The target is an F-box protein from Legionella, or possibly one domain of it: MSFYTLPEETLLGIFKLLNTKTLARTAQTCHFFNRLANDKTLDLAKGKQARLKNQLRGDLMVAARHNDLDTVKTILAKDIIDPTDASTSIVGKTPLHAALEGRAYKTAAYLWRNYSFDPNLKDYYQSSPISILQERSRKMGLTPKERKQIESLLTLMTENQAGCHKCIVS

The starting binder is a 68-residue minibinder: DEDEDERSEKYEDLRINFAREEIRRFRRILRKQKGGSEELAKAEKIYRELKQELNFLIRQREERRAAD

Predicted complex (target, then binder):
Amino acid sequence: MSFYTLPEETLLGIFKLLNTKTLARTAQTCHFFNRLANDKTLDLAKGKQARLKNQLRGDLMVAARHNDLDTVKTILAKDIIDPTDASTSIVGKTPLHAALEGRAYKTAAYLWRNYSFDPNLKDYYQSSPISILQERSRKMGLTPKERKQIESLLTLMTENQAGCHKCIVS
Amino acid sequence: DEDEDERSEKYEDLRINFAREEIRRFRRILRKQKGGSEELAKAEKIYRELKQELNFLIRQREERRAAD
Repeated sequence: MSFYTLPEETLLGIFKLLNTKTLARTAQTCHFFNRLANDKTLDLAKGKQARLKNQLRGDLMVAARHNDLDTVKTILAKDIIDPTDASTSIVGKTPLHAALEGRAYKTAAYLWRNYSFDPNLKDYYQSSPISILQERSRKMGLTPKERKQIESLLTLMTENQAGCHKCIVS
Repeated sequence: DEDEDERSEKYEDLRINFAREEIRRFRRILRKQKGGSEELAKAEKIYRELKQELNFLIRQREERRAAD
């Protein structure tokens, strides 16, 4: 029996039973099957979205670590990634952790001011945004500029903004 | 093809280097781990996931290089 004689709904039902590898092979056989296999209800389309989201998450982490604020803004403007969600990181890090680890203080300040990060969220290594800053502030080789940047961020992160009607209290 | 236009070549090497750093850091933790079998099993699972991430990133770069 030729699959070309079946209704599209029936073919989609059959394609839903295929694993992702087999579905990708089916998509390569002809243009008609390529269109059906890439239907938004099937694993290939869902897989493409998941891969894009995972790639953007990885790029966001690297951009944050390297103080590439323009790329951070571009990725977050797409509004498909919640930067405060640590559950998608293998080691439980957010872009705020990455920025602070990379001494990317401009990016860290941007992330803090624009998103509701938990400043005490510990990654797998037991490091939080606050603990990264505190540990670094104890180093003897800091320039006065870097020390001031660390102190400014610590002040911002230790203030309780949720209970102050969105005002910064000095 | 359009998929090639969407790839971020700018960050390929940076992502690979970052993944390698995480693996090295985690390997040091595994060598010093003295916790129970449950803690060790969790750490080994995370280590395998980090290696899978690195292998994926390397394959992605090799696919781009083969297309060039």

The site has a helical face, where the target's V62 lies among D59, R65, H66 and T71, and a set of loops bearing I90, V91, K93, Y124 and Y125. The binder's first helix runs across the helical face and on to the loop tyrosines, while its second helix meets the target's I90, V91 and Y124. All structures and outcomes here are predictions from a structural model, plausible but not verified by experiment. Each design is made from the best one so far, called the incumbent, and compared with it.

Consider first Y11K with E49Y. The pair is predicted to hurt binding severely. The binder's Y11, on the first helix, rests against the target's D59, V62, A63 and T71 and hydrogen-bonds to D68 and T71, whereas lysine only grazes T71. On the second helix, tyrosine at 49 keeps the glutamate's contact with the target's I90. The lost ring and hydroxyl at 11 are the likelier cause, although the mutations are not separated.

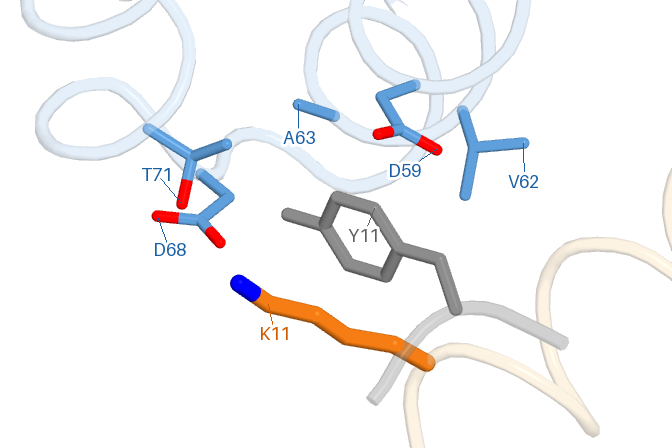
Y11K beside the target's D59, V62, A63, D68 and T71, with the old side chain gray, the new one orange and the target's residues blue. In every panel, a dashed line is a polar contact in that particular model; a bond that most other predictions lack is treated as absent in the text.

With R15H and R25V in place, the binder is predicted to underperform the incumbent. Both arginines belong to the first helix and form salt bridges, R15 with the target's D59 and R25 with its E101. Histidine stays against the target's G58 and V62, and valine against Y125, but neither keeps its bridge. The binder's E21 also loses its bridge to the target's R65. Charge pairing seems to matter here beyond simple contact.

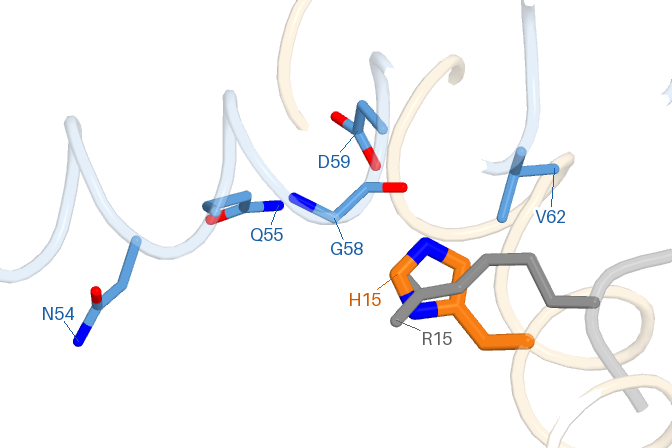
R15H with the target's N54, Q55, G58, D59 and V62.

F56A against the incumbent is a tie in predicted binding. Neither phenylalanine nor alanine at this second-helix position makes lasting contact with the target, which probably explains why so large a side chain can go unmissed. The mutation is not kept.

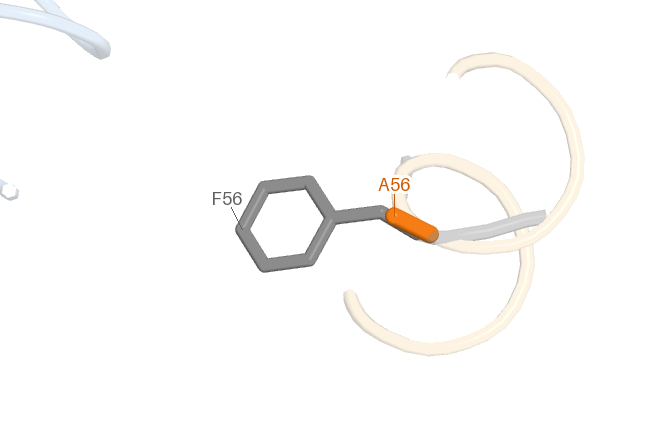
F56A, with no target residue near enough to be drawn.

Against the target, the L14W design performs far worse than the incumbent in the model. The binder's L14 lies on the first helix, against the target's V62 and H66. Tryptophan offers a broader nonpolar surface but needs more room. The model cannot place this design reliably, so there are no new contacts to explain the loss.

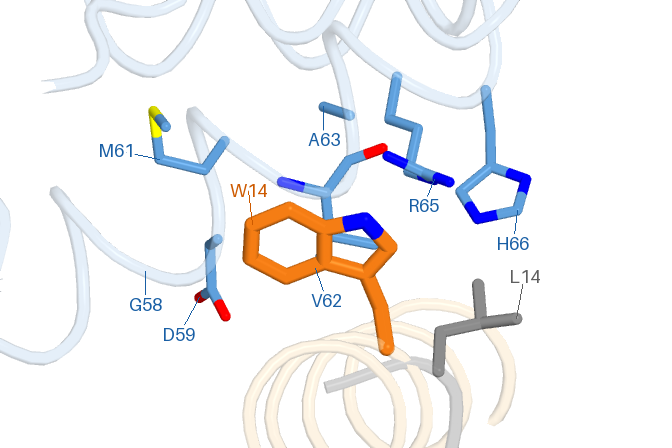
L14W overlaid on the earlier design's pose, with the target's V62, H66 and their neighbors.

E49Q renders the binder neither more nor less potent, as computed. Glutamine lies against the target's I90 just as glutamate does. An isoleucine offers nothing for a charge to pair with, so the contact probably depends on the carbon stem that the two side chains share. The starting design remains the incumbent.

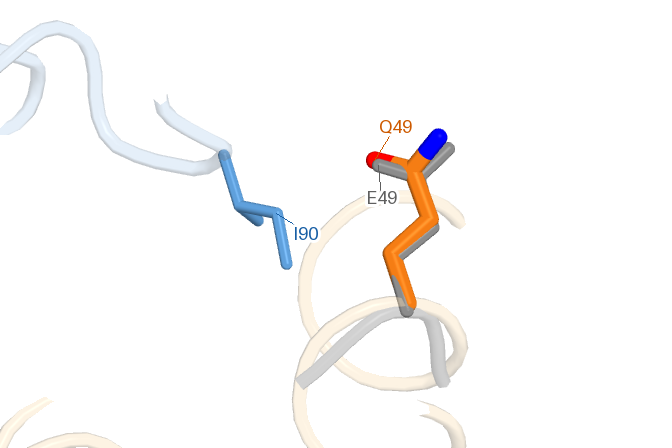
E49Q beside the target's I90.

If L50F is introduced, the predicted verdict is impairment. The binder's L50 sits on the second helix against the target's I90 and V91, and phenylalanine touches the same residues. Elsewhere, the binder's K42 gains contact with the target's Y124 and its I46 with I90, while its E22 loses a salt bridge to the target's K93. The larger ring may shift how the binder sits, at the expense of that bridge.

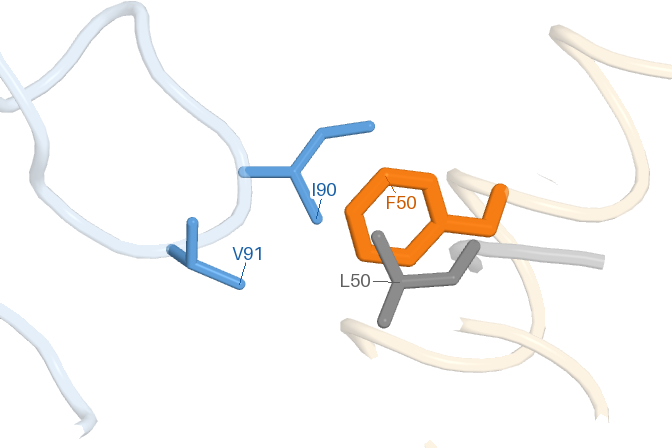
L50F beside the target's I90 and V91.

Now take R15G with L50V, which is predicted to hurt binding badly. Glycine removes the side chain that bridges to the target's D59, and valine shortens the one that reaches its I90 and V91. Both residues also favor a helix less than those they replace. No dependable pose emerges, and the loss cannot be assigned to either mutation.

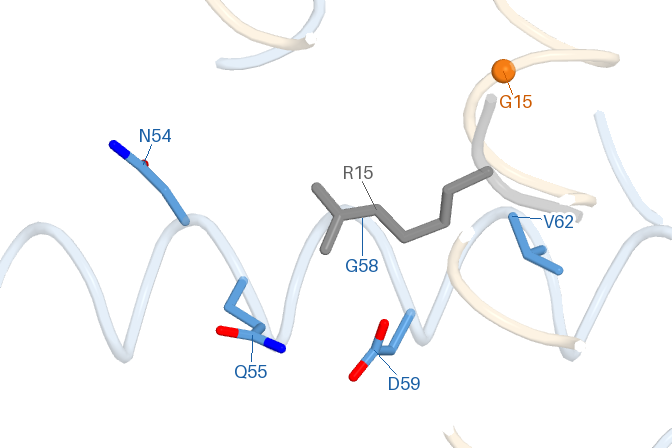
R15G overlaid on the earlier design's pose, with the target's N54, Q55, G58, D59 and V62.

With F18V and L50N in place, the binder falls far short of the incumbent in predicted binding. In the incumbent, F18 of the first helix covers the target's V62 and R65, a surface that valine is probably too small to span. Asparagine brings a polar amide to the nonpolar patch formed by the target's I90 and V91. Either could be costly, but the binder's position is too uncertain to tell.

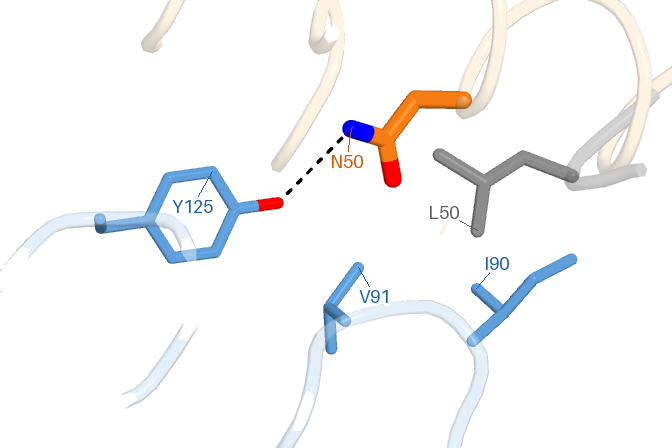
L50N with the target's I90, V91 and Y125.

Between R15L with E21M and the incumbent, the computed advantage goes to the incumbent by a wide margin. Each mutation puts a nonpolar residue in place of a first-helix salt bridge, from R15 to the target's D59 and from E21 to its R65. The model finds no convincing placement. Leucine suits a helix well, so the shortcoming it shares with histidine and glycine at 15 may be the lack of a long, positively charged side chain.

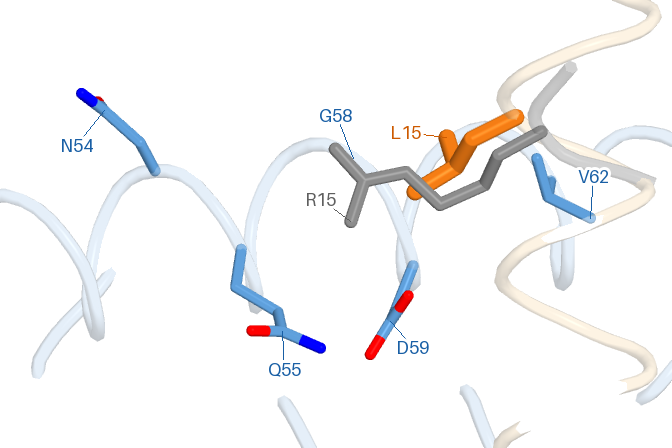
R15L overlaid on the earlier design's pose, with the target's N54, Q55, G58, D59 and V62.

Against the target, the I29V design is predicted to perform better than the incumbent. Valine, one carbon smaller, keeps this first-helix position against the target's Y125. The binder's E22 gains contact with the target's V91 and Y125 and no longer lies close to the like charge of E101. The trimmed side chain may let the helix settle more comfortably against the loops. I29V is carried forward in the new incumbent.

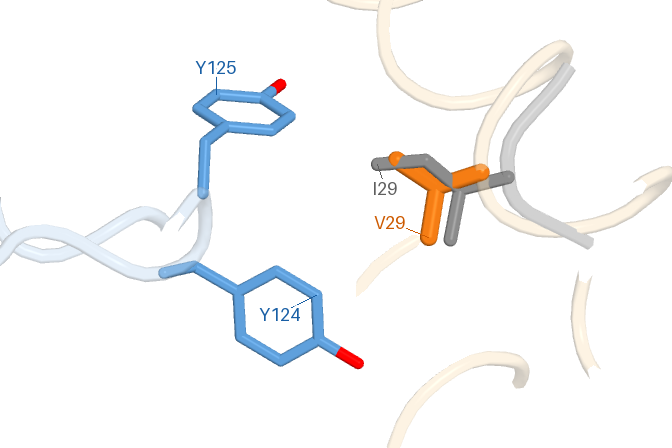
I29V beside the target's Y124 and Y125.

D3T with E49Q leaves the binder's predicted potency about where it was. Position 3, at the start of the first helix, has no persistent contact with the target as either residue, and glutamine at 49 again stays against the target's I90. Neither negative charge appears to be needed, and neither mutation is kept.

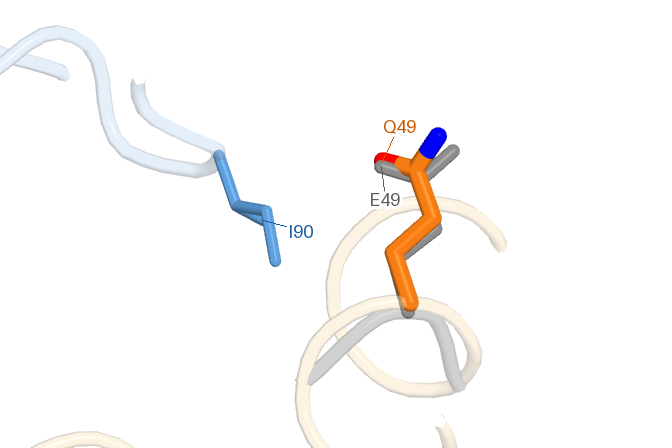
E49Q beside the target's I90.

If R25L and A43P are introduced, the model's verdict is impairment. Leucine gives up the arginine's salt bridge to the target's E101 and only brushes Y125, and the binder's E21 again loses its bridge to the target's R65. Position 43 makes only glancing contact with the target's Y124 before and after, but proline lacks a backbone NH and may disturb the second helix. Both mutations are plausible causes.

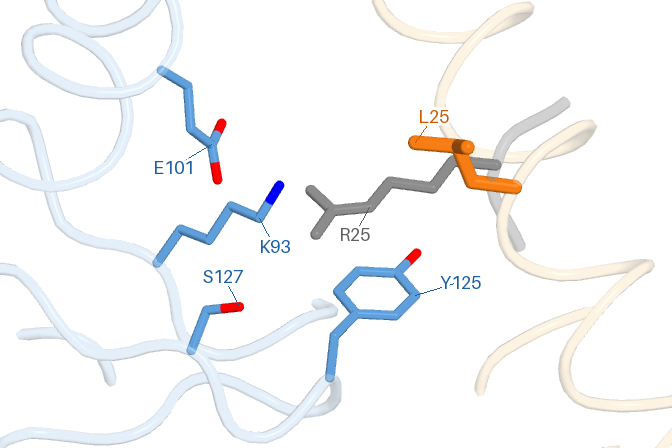
R25L with the target's K93, E101, Y125 and S127.

Next comes L14W with F26S, a pair predicted to help binding. In the incumbent, L14 touches only the target's V62, while tryptophan reaches H66 as well. Farther along the first helix, serine gives up the phenylalanine's contact with the target's Y124 and just skims Y125. The binder's R7 gains a salt bridge to the target's D68 and a hydrogen bond to T71, while its E4 loses a bridge to the target's K78 and its E22 is again near E101.

L14W alone fares far worse in the starting design, so its effect seems to depend on context. Smaller side chains at 26 and 29 may let the helix adjust to accommodate the tryptophan, though the contacts do not establish this. Both mutations join I29V in the new incumbent.

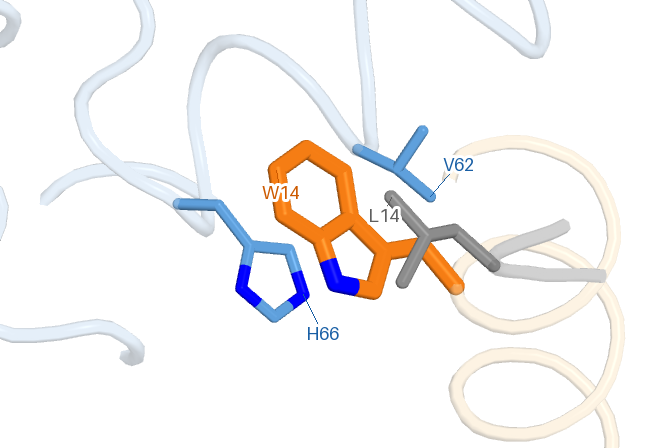
L14W beside the target's V62 and H66.

With Y11L and E22Q in place, the binder is expected to bind far less well than the incumbent. Leucine lacks the hydroxyl with which Y11 hydrogen-bonds to the target's D68. Glutamine could still hydrogen-bond to the target's Y125 and would avoid repelling E101, but it cannot form the salt bridge that E22 makes with K93. The pose is unresolved, so neither mutation can be singled out, although this is another large loss accompanying the removal of Y11.

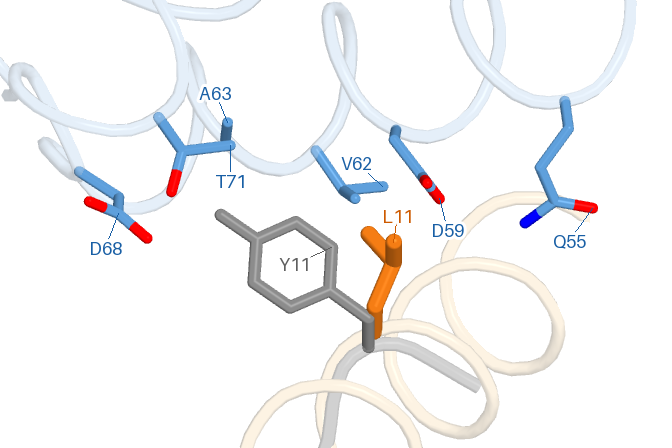
Y11L overlaid on the earlier design's pose, with the target's Q55, D59, V62, A63, D68 and T71.

E49Q against the present incumbent is a predicted tie. The contact with the target's I90 persists, and the position seems as indifferent to its charge here as in the earlier backgrounds. Glutamate stays.

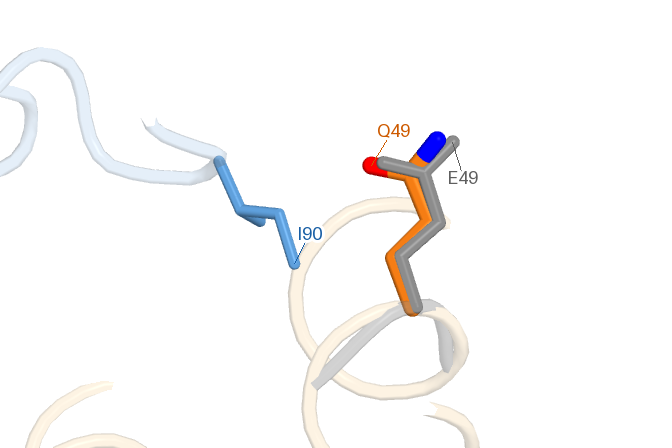
E49Q beside the target's I90.

The Q52A design performs on par with the incumbent in the model. The binder's position 52 is on the second helix, next to E53, which touches the target's I90, but it holds no regular contact of its own before or after. The mutation is not adopted.

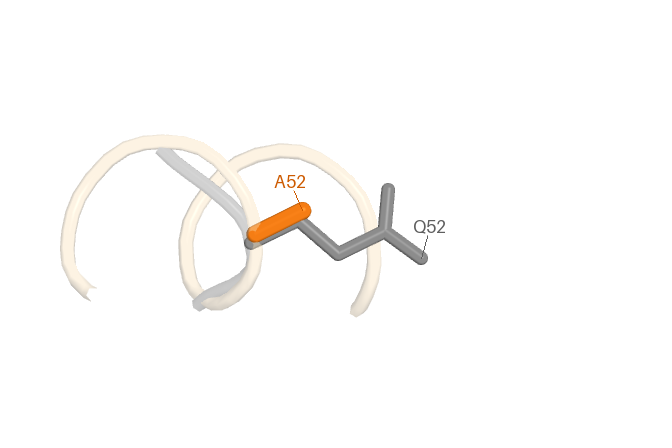
Q52A, with no target residue near enough to be drawn.

R28K renders the binder no more and no less potent in the prediction. It preserves a positive charge at a first-helix position where neither side chain consistently meets the target. The incumbent stands.

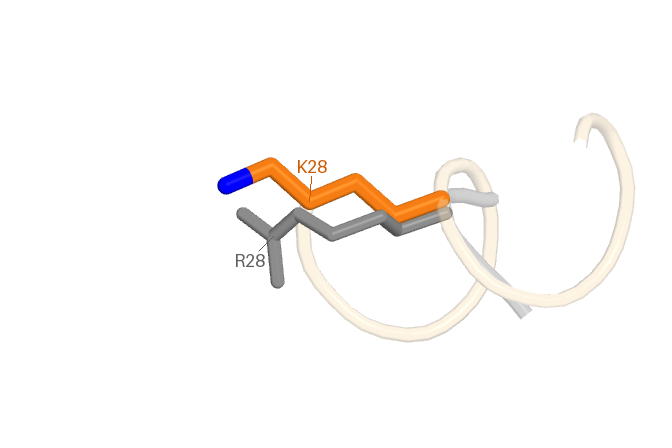
R28K, with no target residue near enough to be drawn.

The best design overall carries L14W, F26S and I29V. It is predicted to bind far better than the starting binder, and its interface is modelled with confidence: DEDEDERSEKYEDWRINFAREEIRRSRRVLRKQKGGSEELAKAEKIYRELKQELNFLIRQREERRAAD

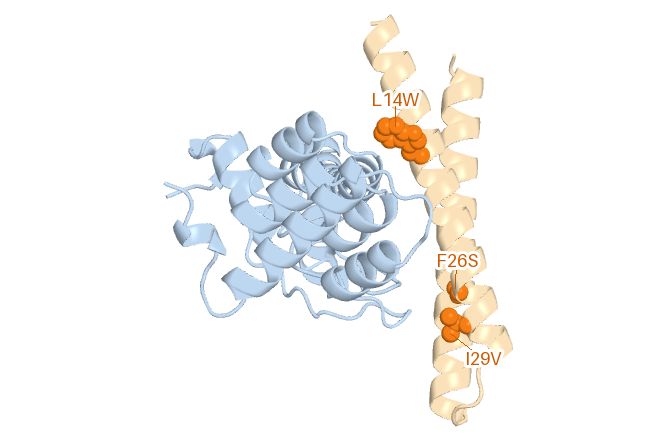
The whole final complex, with the target pale blue, the binder pale orange and the side chains that differ from the start as orange spheres.

The predictions favor a first helix that surrounds the target's V62 with large side chains: tyrosine at 11, whose hydroxyl suits the target's D68, phenylalanine at 18, and tryptophan at 14, the last only in company with the smaller S26 and V29. Around this core they favor complementary charges, with the binder's R7 facing the target's D68, R15 facing D59, E22 facing K93 and R25 facing E101. Replacements at 11, 15, 18, 22 and 25 are best avoided, although each is tested only alongside another mutation.

At the loops, the predictions favor moderate size, with valine at 29 against the target's Y124 and Y125 and leucine at 50 against its I90 and V91. Phenylalanine at 50 is disfavored, as are the designs that put a smaller or polar residue there or a proline at 43. Position 49 accepts glutamate or glutamine, and the mutations tried at 3, 28, 52 and 56, away from the contact surface, make little predicted difference.